An exposed patch of isoleucine and valine, edged with acidic side chains, poses a chemical problem: a binder must cover the greasy middle without stranding nearby charges away from water. Here the patch spans strands and a helix of a bacterial DUF4358 domain-containing protein, and the binder is a nanobody. All structures and binding outcomes below are computed predictions, not assay measurements.

Target: MVLPDEFISNYYGVDVSTLDEYVFSMSETAVSAETIAILKSKDSGSTDALAASLQTVIDQKRSEMENYLPDQFQIVDKSSVHVEGNYVYLVISEHADSISQIILDGIR

Starting nanobody: QVQLQESGGGLVQAGGSLRLSCAASGNLADIALVGWYRQAPGKEREFVAAIFGYGRTSYADSVKGRFTISRDNAKNTVYLQMNSLKPEDTAVYYCASWDSGYWGQGTQVTVSS

A model of the two together, with the target as the first chain:
């Protein structure tokens, strides 16, 4: 499910008006941690704040999954936020490495 | 959950062109990333091309300059335009969303010399 702008801003503190390109999608089911977020900042000075915002996604998913969904917790625990130029992105997936490479190839 | 269905394959001579379609059962605008993959007999499935929800694309090196991925949200369809086809492009082609755990039947592309 692609998240609406007001959810991204109000829940994760990402001001979409500072972005050139973005997509933020999560699983619709509470039993899946699958997440993809790709944020292109208009200004390179904002990438640290965007990375911190995406880190809260990981931290929240880790807390939600830790004692209830051990397979999902593992894919969250392996996840990290990536910064490449003005792009900040996050992939939580059992296929995260291949998806991240596709993202990297697309943004270069 | 959106389901994706491939079509448009066939037999074509080397140097020819084909356009593959990936029809979505739901709202394509809700899919962050759609990819095309292919699998030739006896080989592993490999990445071909991807399109992001915001329109940017990514390609495998072997197809850059020859293949173009595009999307039409009004038709809920992702396309793969394949030009200058070579015999090594012969494979079953699959489309999938970034979060899909299932592969469809795919569509066969056969490039004759």
């Amino acid at each position: 499910m692609v998240l609406p702008d007001e959810f991204i801003s109000n829940y994760y503190g990402v001001d979409v008006s500072t972005l050139d390109e973005y997509v933020f999608s999560m699983s619709e089911t509470a039993v899946s941690a699958e997440t993809i977020a790709i944020l292109k900042s208009k200004d390179s000075g904002s990438t640290d704040a965007l990375a911190a915002s995406l880190q809260t996604v990981i931290d929240q998913k880790r807390s939600e999954m830790e004692n209830y969904l051990p397979d999902q917790f593992q894919i969250v625990d392996k996840s990290s936020v990536h910064v490449e130029g003005n792009y900040v992105y996050l992939v939580i997936s059992e296929h995260a490495d291949s998806i991240s490479q596709i993202i990297l190839d697309g943004i270069r | 959950q959106v389901q994706l269905q491939e079509s448009g394959g066939g037999l074509v001579q080397a140097g020819g062109s084909l356009r593959l379609s990936c029809a979505a059962s739901g709202n394509l605008a809700d899919i962050a990333l759609v990819g095309w993959y292919r699998q030739a007999p006896g080989k592993e499935r490999e990445f071909v091309a991807a399109i992001f929800g915001y329109g940017r694309t990514s390609y495998a090196d072997s197809v850059k300059g020859r293949f173009t991925i595009s999307r039409d949200n009004a038709k809920n369809t992702v396309y793969l335009q394949m030009n200058s086809l070579k015999p090594e492009d012969t494979a079953v082609y699959y489309c999938a969303s970034w979060d899909s755990g299932y592969w469809g039947q795919g569509t066969q592309v056969t490039v004759s010399s």

Numbering is sequential along each chain, not by an antibody scheme. Each variant is built on the best design so far, the incumbent, and its replacements carry forward only if it wins.

## D30F and Y54L

In the nanobody's first binding loop, CDR1, D30 grazes target M1, V2 and S25, while Y54 in CDR2 rests on target E21, Y22, V23 and I38. Versus the incumbent, D30F with Y54L is predicted to bind far worse. No reliable pose emerges to show which replacement is responsible.

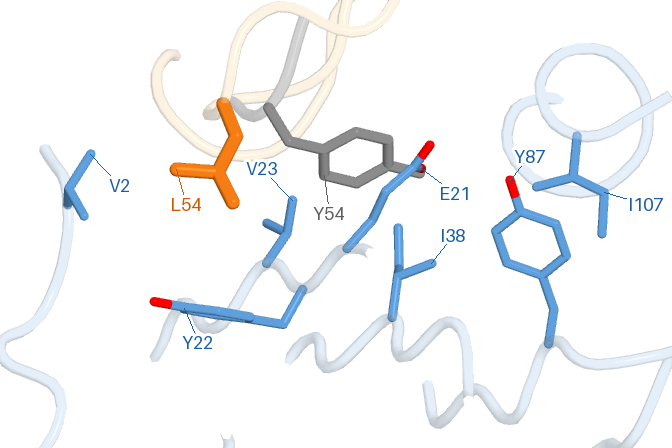
Y54L, with the old side chain gray, the new one orange, and target residues including E21, Y22, V23 and I38 blue. Each close-up shows one of several predicted models, with close polar atoms joined by dashes; a bond that most other predictions lack is treated as absent in the text.

## L33V, Y54N and S58W

Binder L33 contacts target I36, Y54 covers the strands, and S58 hydrogen-bonds to the backbone of target I102. Swapping in L33V, Y54N and S58W is expected to leave a much weaker binder. Its placement is uncertain, but lost nonpolar surface or crowding by tryptophan could contribute.

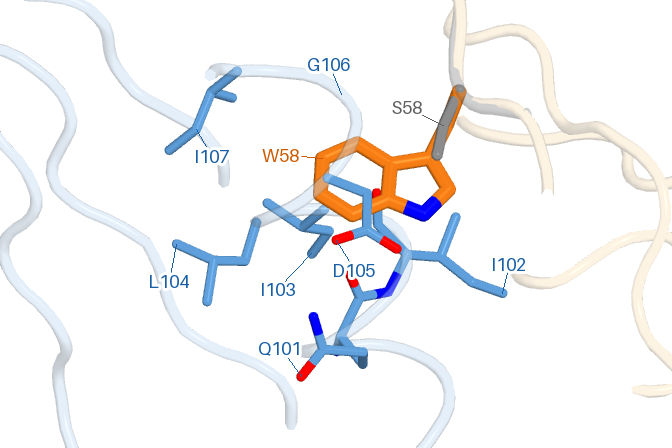
S58W, overlaid on the earlier pose, beside target I102, D105 and G106.

## I31V and L33I

Binder I31 brushes target V2, and L33 lies against target I36. The model estimates that I31V with L33I sharply diminishes binding. Both replacements are conservative, and without a dependable structure the loss goes unexplained.

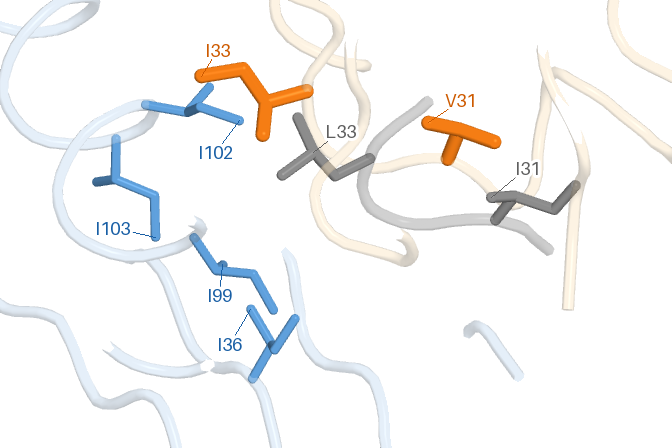
L33I and I31V with target I36, I99, I102 and I103.

## R56L and G101D

Binder R56 forms a salt bridge with target E21, hydrogen-bonds to target Y87 and sits near positively charged target K40. G101, in CDR3, has no steady partner. The predicted effect of R56L with G101D is favorable, and both are kept.

L56 rests on target G106, and D101 just reaches target H95. Relief of repulsion from K40 may offset the lost salt bridge, though either replacement could supply the gain.

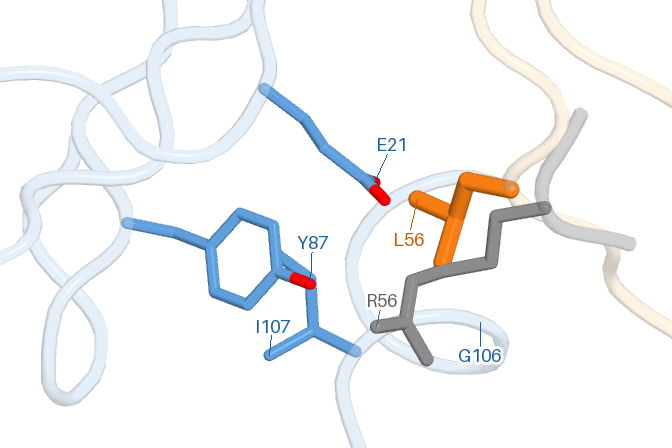
R56L among target E21, Y87, G106 and I107.

## A50F and D99N

Binder A50 and D99 make glancing contact with target I102 and E34, respectively. In silico, A50F with D99N should lower affinity greatly. The nanobody adopts a different pose, with F50 on target V2 and V23, suggesting that the ring may not fit the original arrangement.

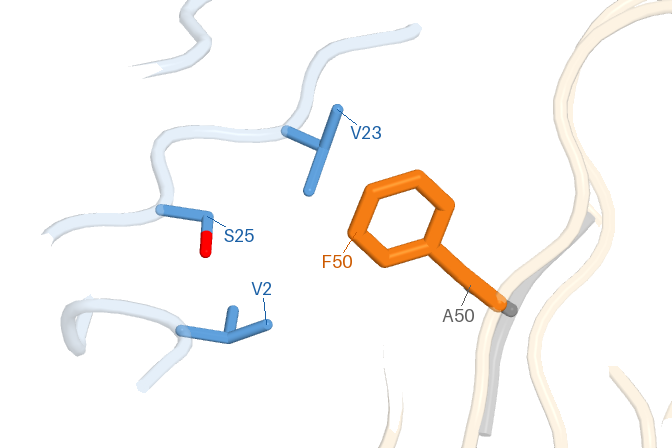
A50F near target V2, V23 and S25, with the old binder overlaid on the new pose.

## G53S and T57A

Binder G53 has no lasting contact, and T57 skims target G106. The nanobody bearing G53S and T57A falls far behind the incumbent in the prediction. It has no trustworthy pose, and the sparse original contacts do not explain why.

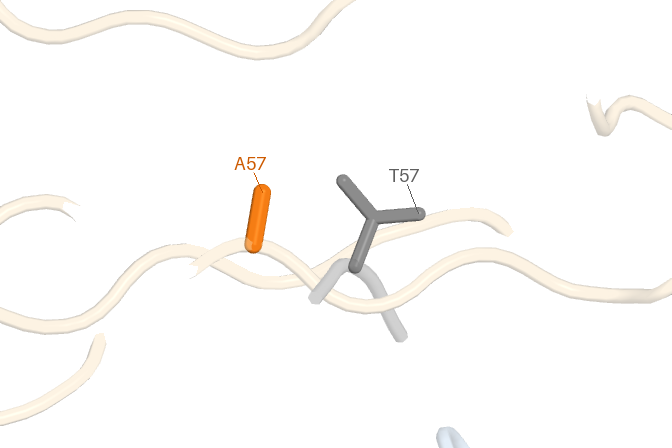
T57A, with no target residue close enough to draw.

## F52W, Y54F and S58M

Binder F52 lies on target I38 and I103, Y54 covers the strands, and S58 hydrogen-bonds to the target helix backbone. Versus the incumbent, F52W, Y54F and S58M together are predicted to bind far worse. The geometry is unresolved, but tryptophan needs more room, and methionine lacks serine's hydroxyl.

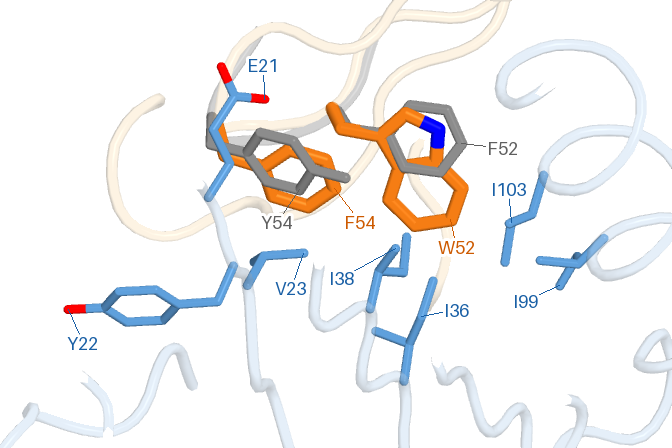
Y54F and F52W, overlaid on the earlier pose, with target V23, I38 and I103.

## L33I, G53S and Y54L

Binder L33 now only grazes target I36 and I102, G53 has no steady partner, and Y54 still covers the strands. Swapping in L33I, G53S and Y54L is expected to give a stronger binder, which becomes the incumbent.

I33 settles against target I36 and I103, S53 brushes target V23, and L54 keeps the tyrosine's partners. Binder A32 also gains target I36, so closer nonpolar packing is a plausible cause. Each replacement appeared earlier in a losing variant, a reminder that a failed combination does not condemn its members.

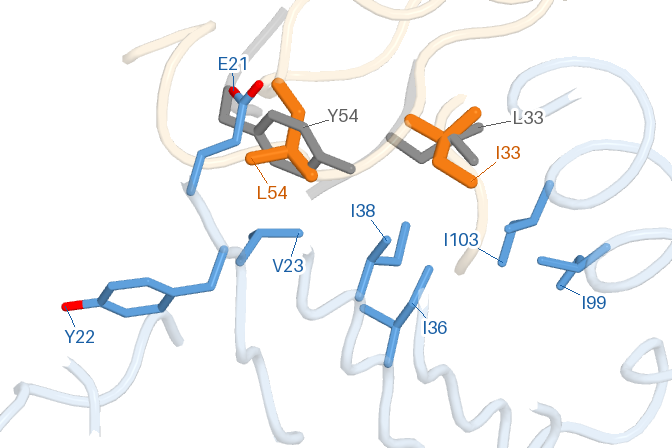
Y54L and L33I with target V23, I36, I38 and I103.

## A50F, F52Y and S53Y

Binder F52 sits among target I38, I102 and I103, while A50 and S53 lightly touch target I102 and V23, respectively. The model estimates that A50F, F52Y and S53Y greatly diminish binding. No convincing complex forms, perhaps because three enlarged side chains overcrowd CDR2.

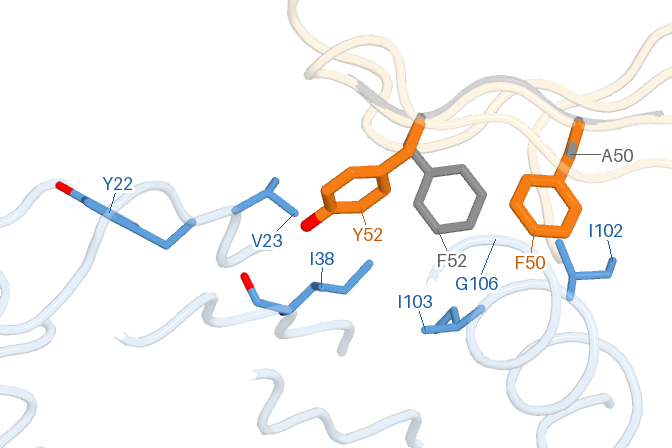
F52Y and A50F, overlaid on the earlier pose, with target I38, I102 and I103.

## W98R and D99N

Binder W98 leans on target E34, T35 and I36, and D99 grazes that same glutamate. The predicted effect of W98R with D99N is strongly unfavorable. The pose is uncertain, but arginine may suit the nearby isoleucine poorly, despite the adjacent acid.

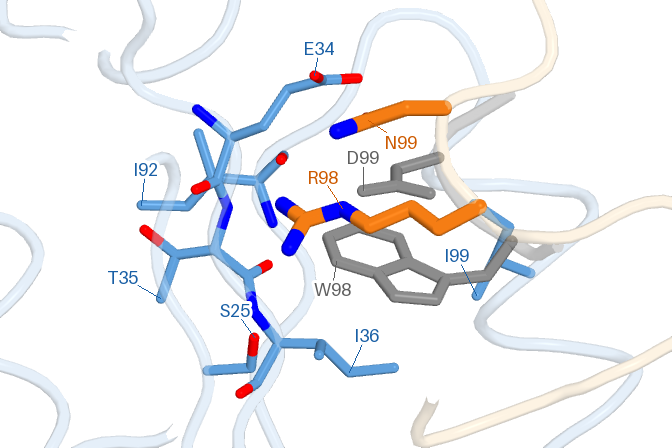
W98R and D99N, overlaid on the earlier pose, with target E34, T35 and I36.

## S53N and W98V

Binder S53 brushes target V23, and W98 spans target E34 to I36. In silico, S53N with W98V should lower affinity substantially. N53 presses on target V23 and V98 meets target I99, while binder I33 loses target I36. Valine may be too small to preserve the surrounding packing.

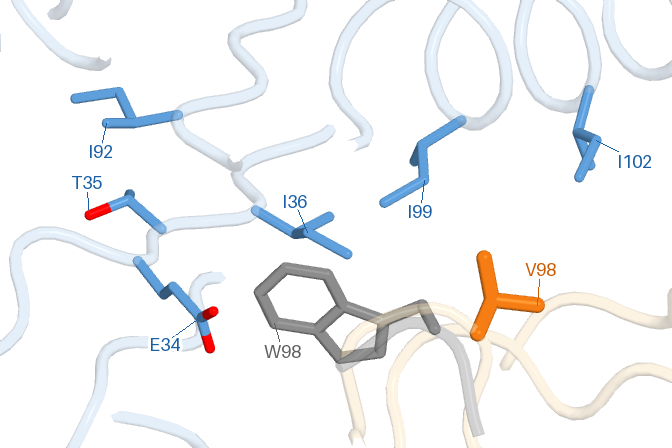
W98V with target E34, T35, I36 and I99.

## L54W and S58G

Binder L54 covers target E21 to V23 and I38, and S58 bonds to the backbone of target I102. The nanobody bearing L54W and S58G is predicted to trail the incumbent badly. It cannot be placed reliably; added bulk or the missing hydroxyl could be responsible.

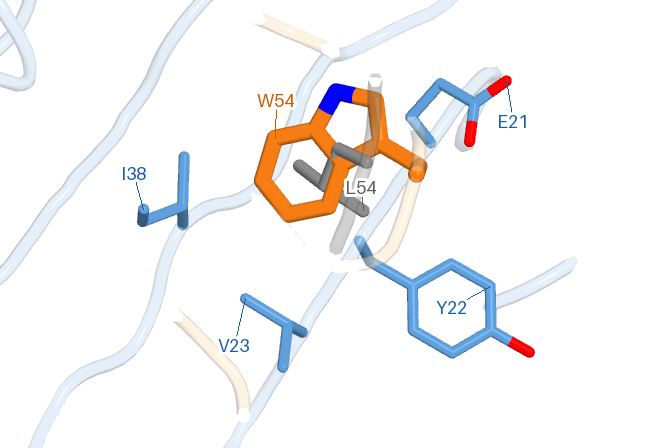
L54W beside target E21, Y22, V23 and I38.

## F52Y and L54F

Binder F52 contacts target I38, I102 and I103, with L54 alongside on the strands. Versus the incumbent, F52Y with L54F is predicted to bind far worse.

Y52 adds hydrogen bonds to the target helix backbone, but F54 loses target Y22, binder A32 loses target I36, and binder L56 loses target Y87. The new bonds apparently cannot pay for the loosened packing.

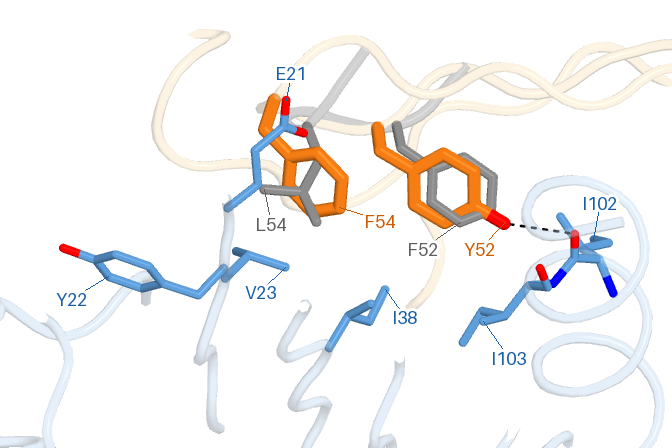
L54F and F52Y with target Y22, V23, I38, I102 and I103.

## I33L, L54R and S58T

Binder I33 bridges target I36 and I103, L54 covers the strands, and S58 bonds to the helix. Swapping in I33L, L54R and S58T is expected to leave a much weaker binder.

L33 merely grazes target I99, R54 holds only target Y22, and T58 lacks the backbone bond. Binder A32 loses its packing too, suggesting that the loops lift off the greasy patch.

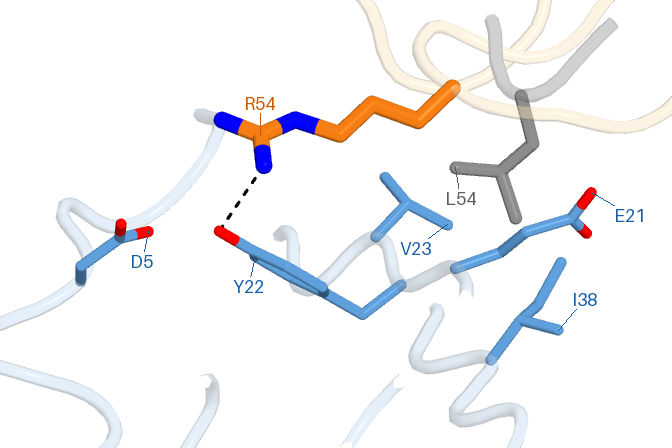
L54R with target E21, Y22, V23 and I38.

## T57D and S58D

Binder T57 skims target G106, while S58 bonds to target I102 and lies against target D105. The model estimates that T57D with S58D severely diminishes binding. D58 loses the hydrogen bond and puts a negative charge beside D105, making repulsion a likely contributor.

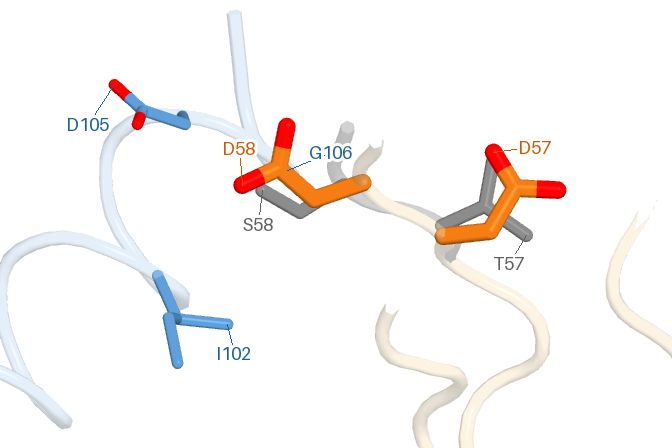
S58D and T57D beside target I102, D105 and G106.

## L56H and W98L

Binder L56 rests on target Y87 and G106, and W98 on target E34 to I36. The predicted effect of L56H with W98L is favorable, and both carry forward.

H56 hydrogen-bonds to target E21, Y87 and the G106 backbone. L98 meets target I99, and binder D99 and D30 gain hydrogen bonds to target S25 and the V2 backbone, respectively. Histidine may satisfy the polar rim without arginine's full charge, though its contribution cannot be separated from leucine's.

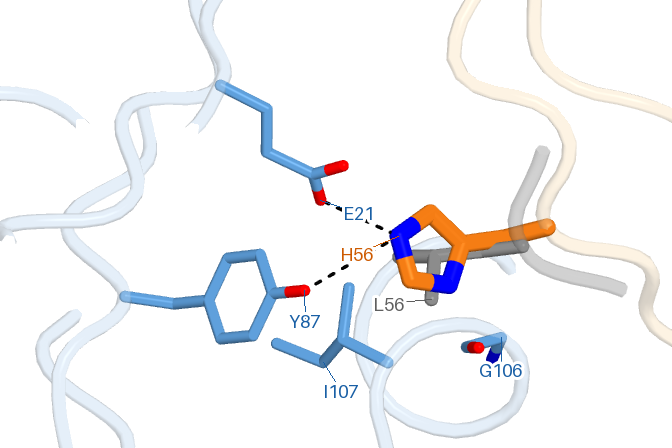
L56H among target E21, Y87, G106 and I107.

## F52E, D99E and D101E

Binder F52 occupies the isoleucine patch, while D99 and D101 hydrogen-bond to target S25 and H95, respectively. In silico, F52E, D99E and D101E should lower affinity steeply. No clear pose results, and burying a carboxylate among isoleucines is a likely cost.

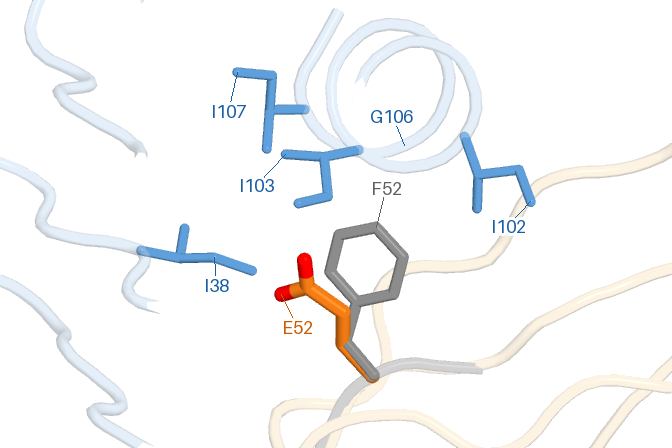
F52E, overlaid on the earlier pose, with target I38, I102 and I103.

## A29V, F52N and S100F

Binder A29 brushes target V2, S100 brushes target E34, and F52 covers the isoleucines. The nanobody bearing A29V, F52N and S100F is predicted to underperform the incumbent by a wide margin. Its position is unresolved, but small, polar asparagine probably cannot replace the ring's packing.

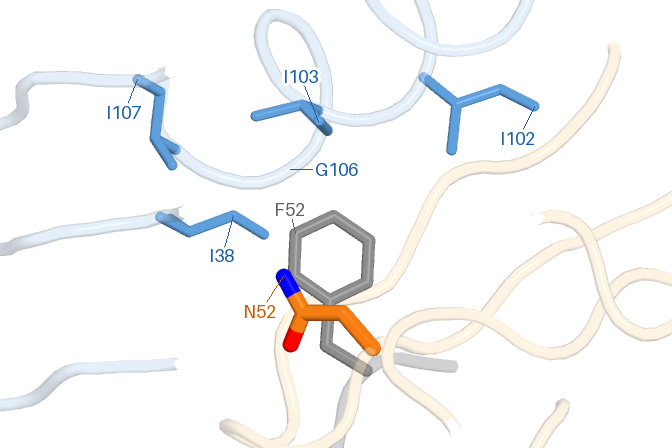
F52N with target I38, I102, I103 and G106.

## What this target wants

The best design carries L33I, G53S, Y54L, R56H, W98L and G101D. It is predicted to bind far better than the start, with a confidently modelled interface.

Final nanobody: QVQLQESGGGLVQAGGSLRLSCAASGNLADIAIVGWYRQAPGKEREFVAAIFSLGHTSYADSVKGRFTISRDNAKNTVYLQMNSLKPEDTAVYYCASLDSDYWGQGTQVTVSS

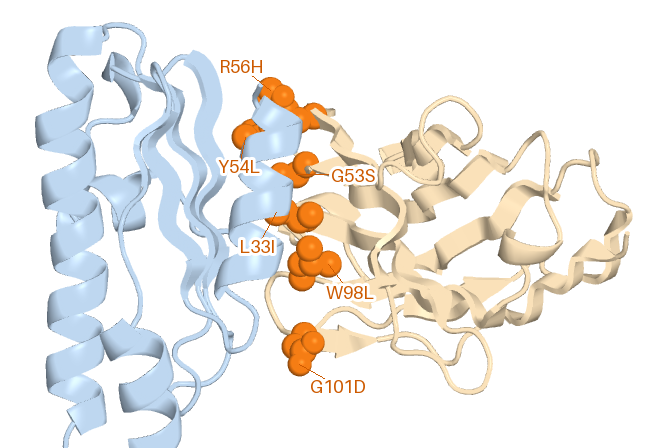
The final complex, with the target pale blue, the binder pale orange and side chains that differ from the start as orange spheres.

The predictions favor a closely fitted nonpolar center: binder F52 on target I38, I102 and I103, flanked by A32 and I33 on target I36, L54 on target V23 and I38, and L98 on target I99. At the rim they favor hydrogen-bonding side chains, with binder H56 facing target E21 and Y87, binder D99 facing target S25, and a small serine at binder position 58.

They disfavor replacing binder F52 or S58, putting a ring at binder position 50, and bringing charge onto the isoleucines or an acid beside target D105. Every variant combines replacements, so these preferences are best read as properties of the whole arrangement.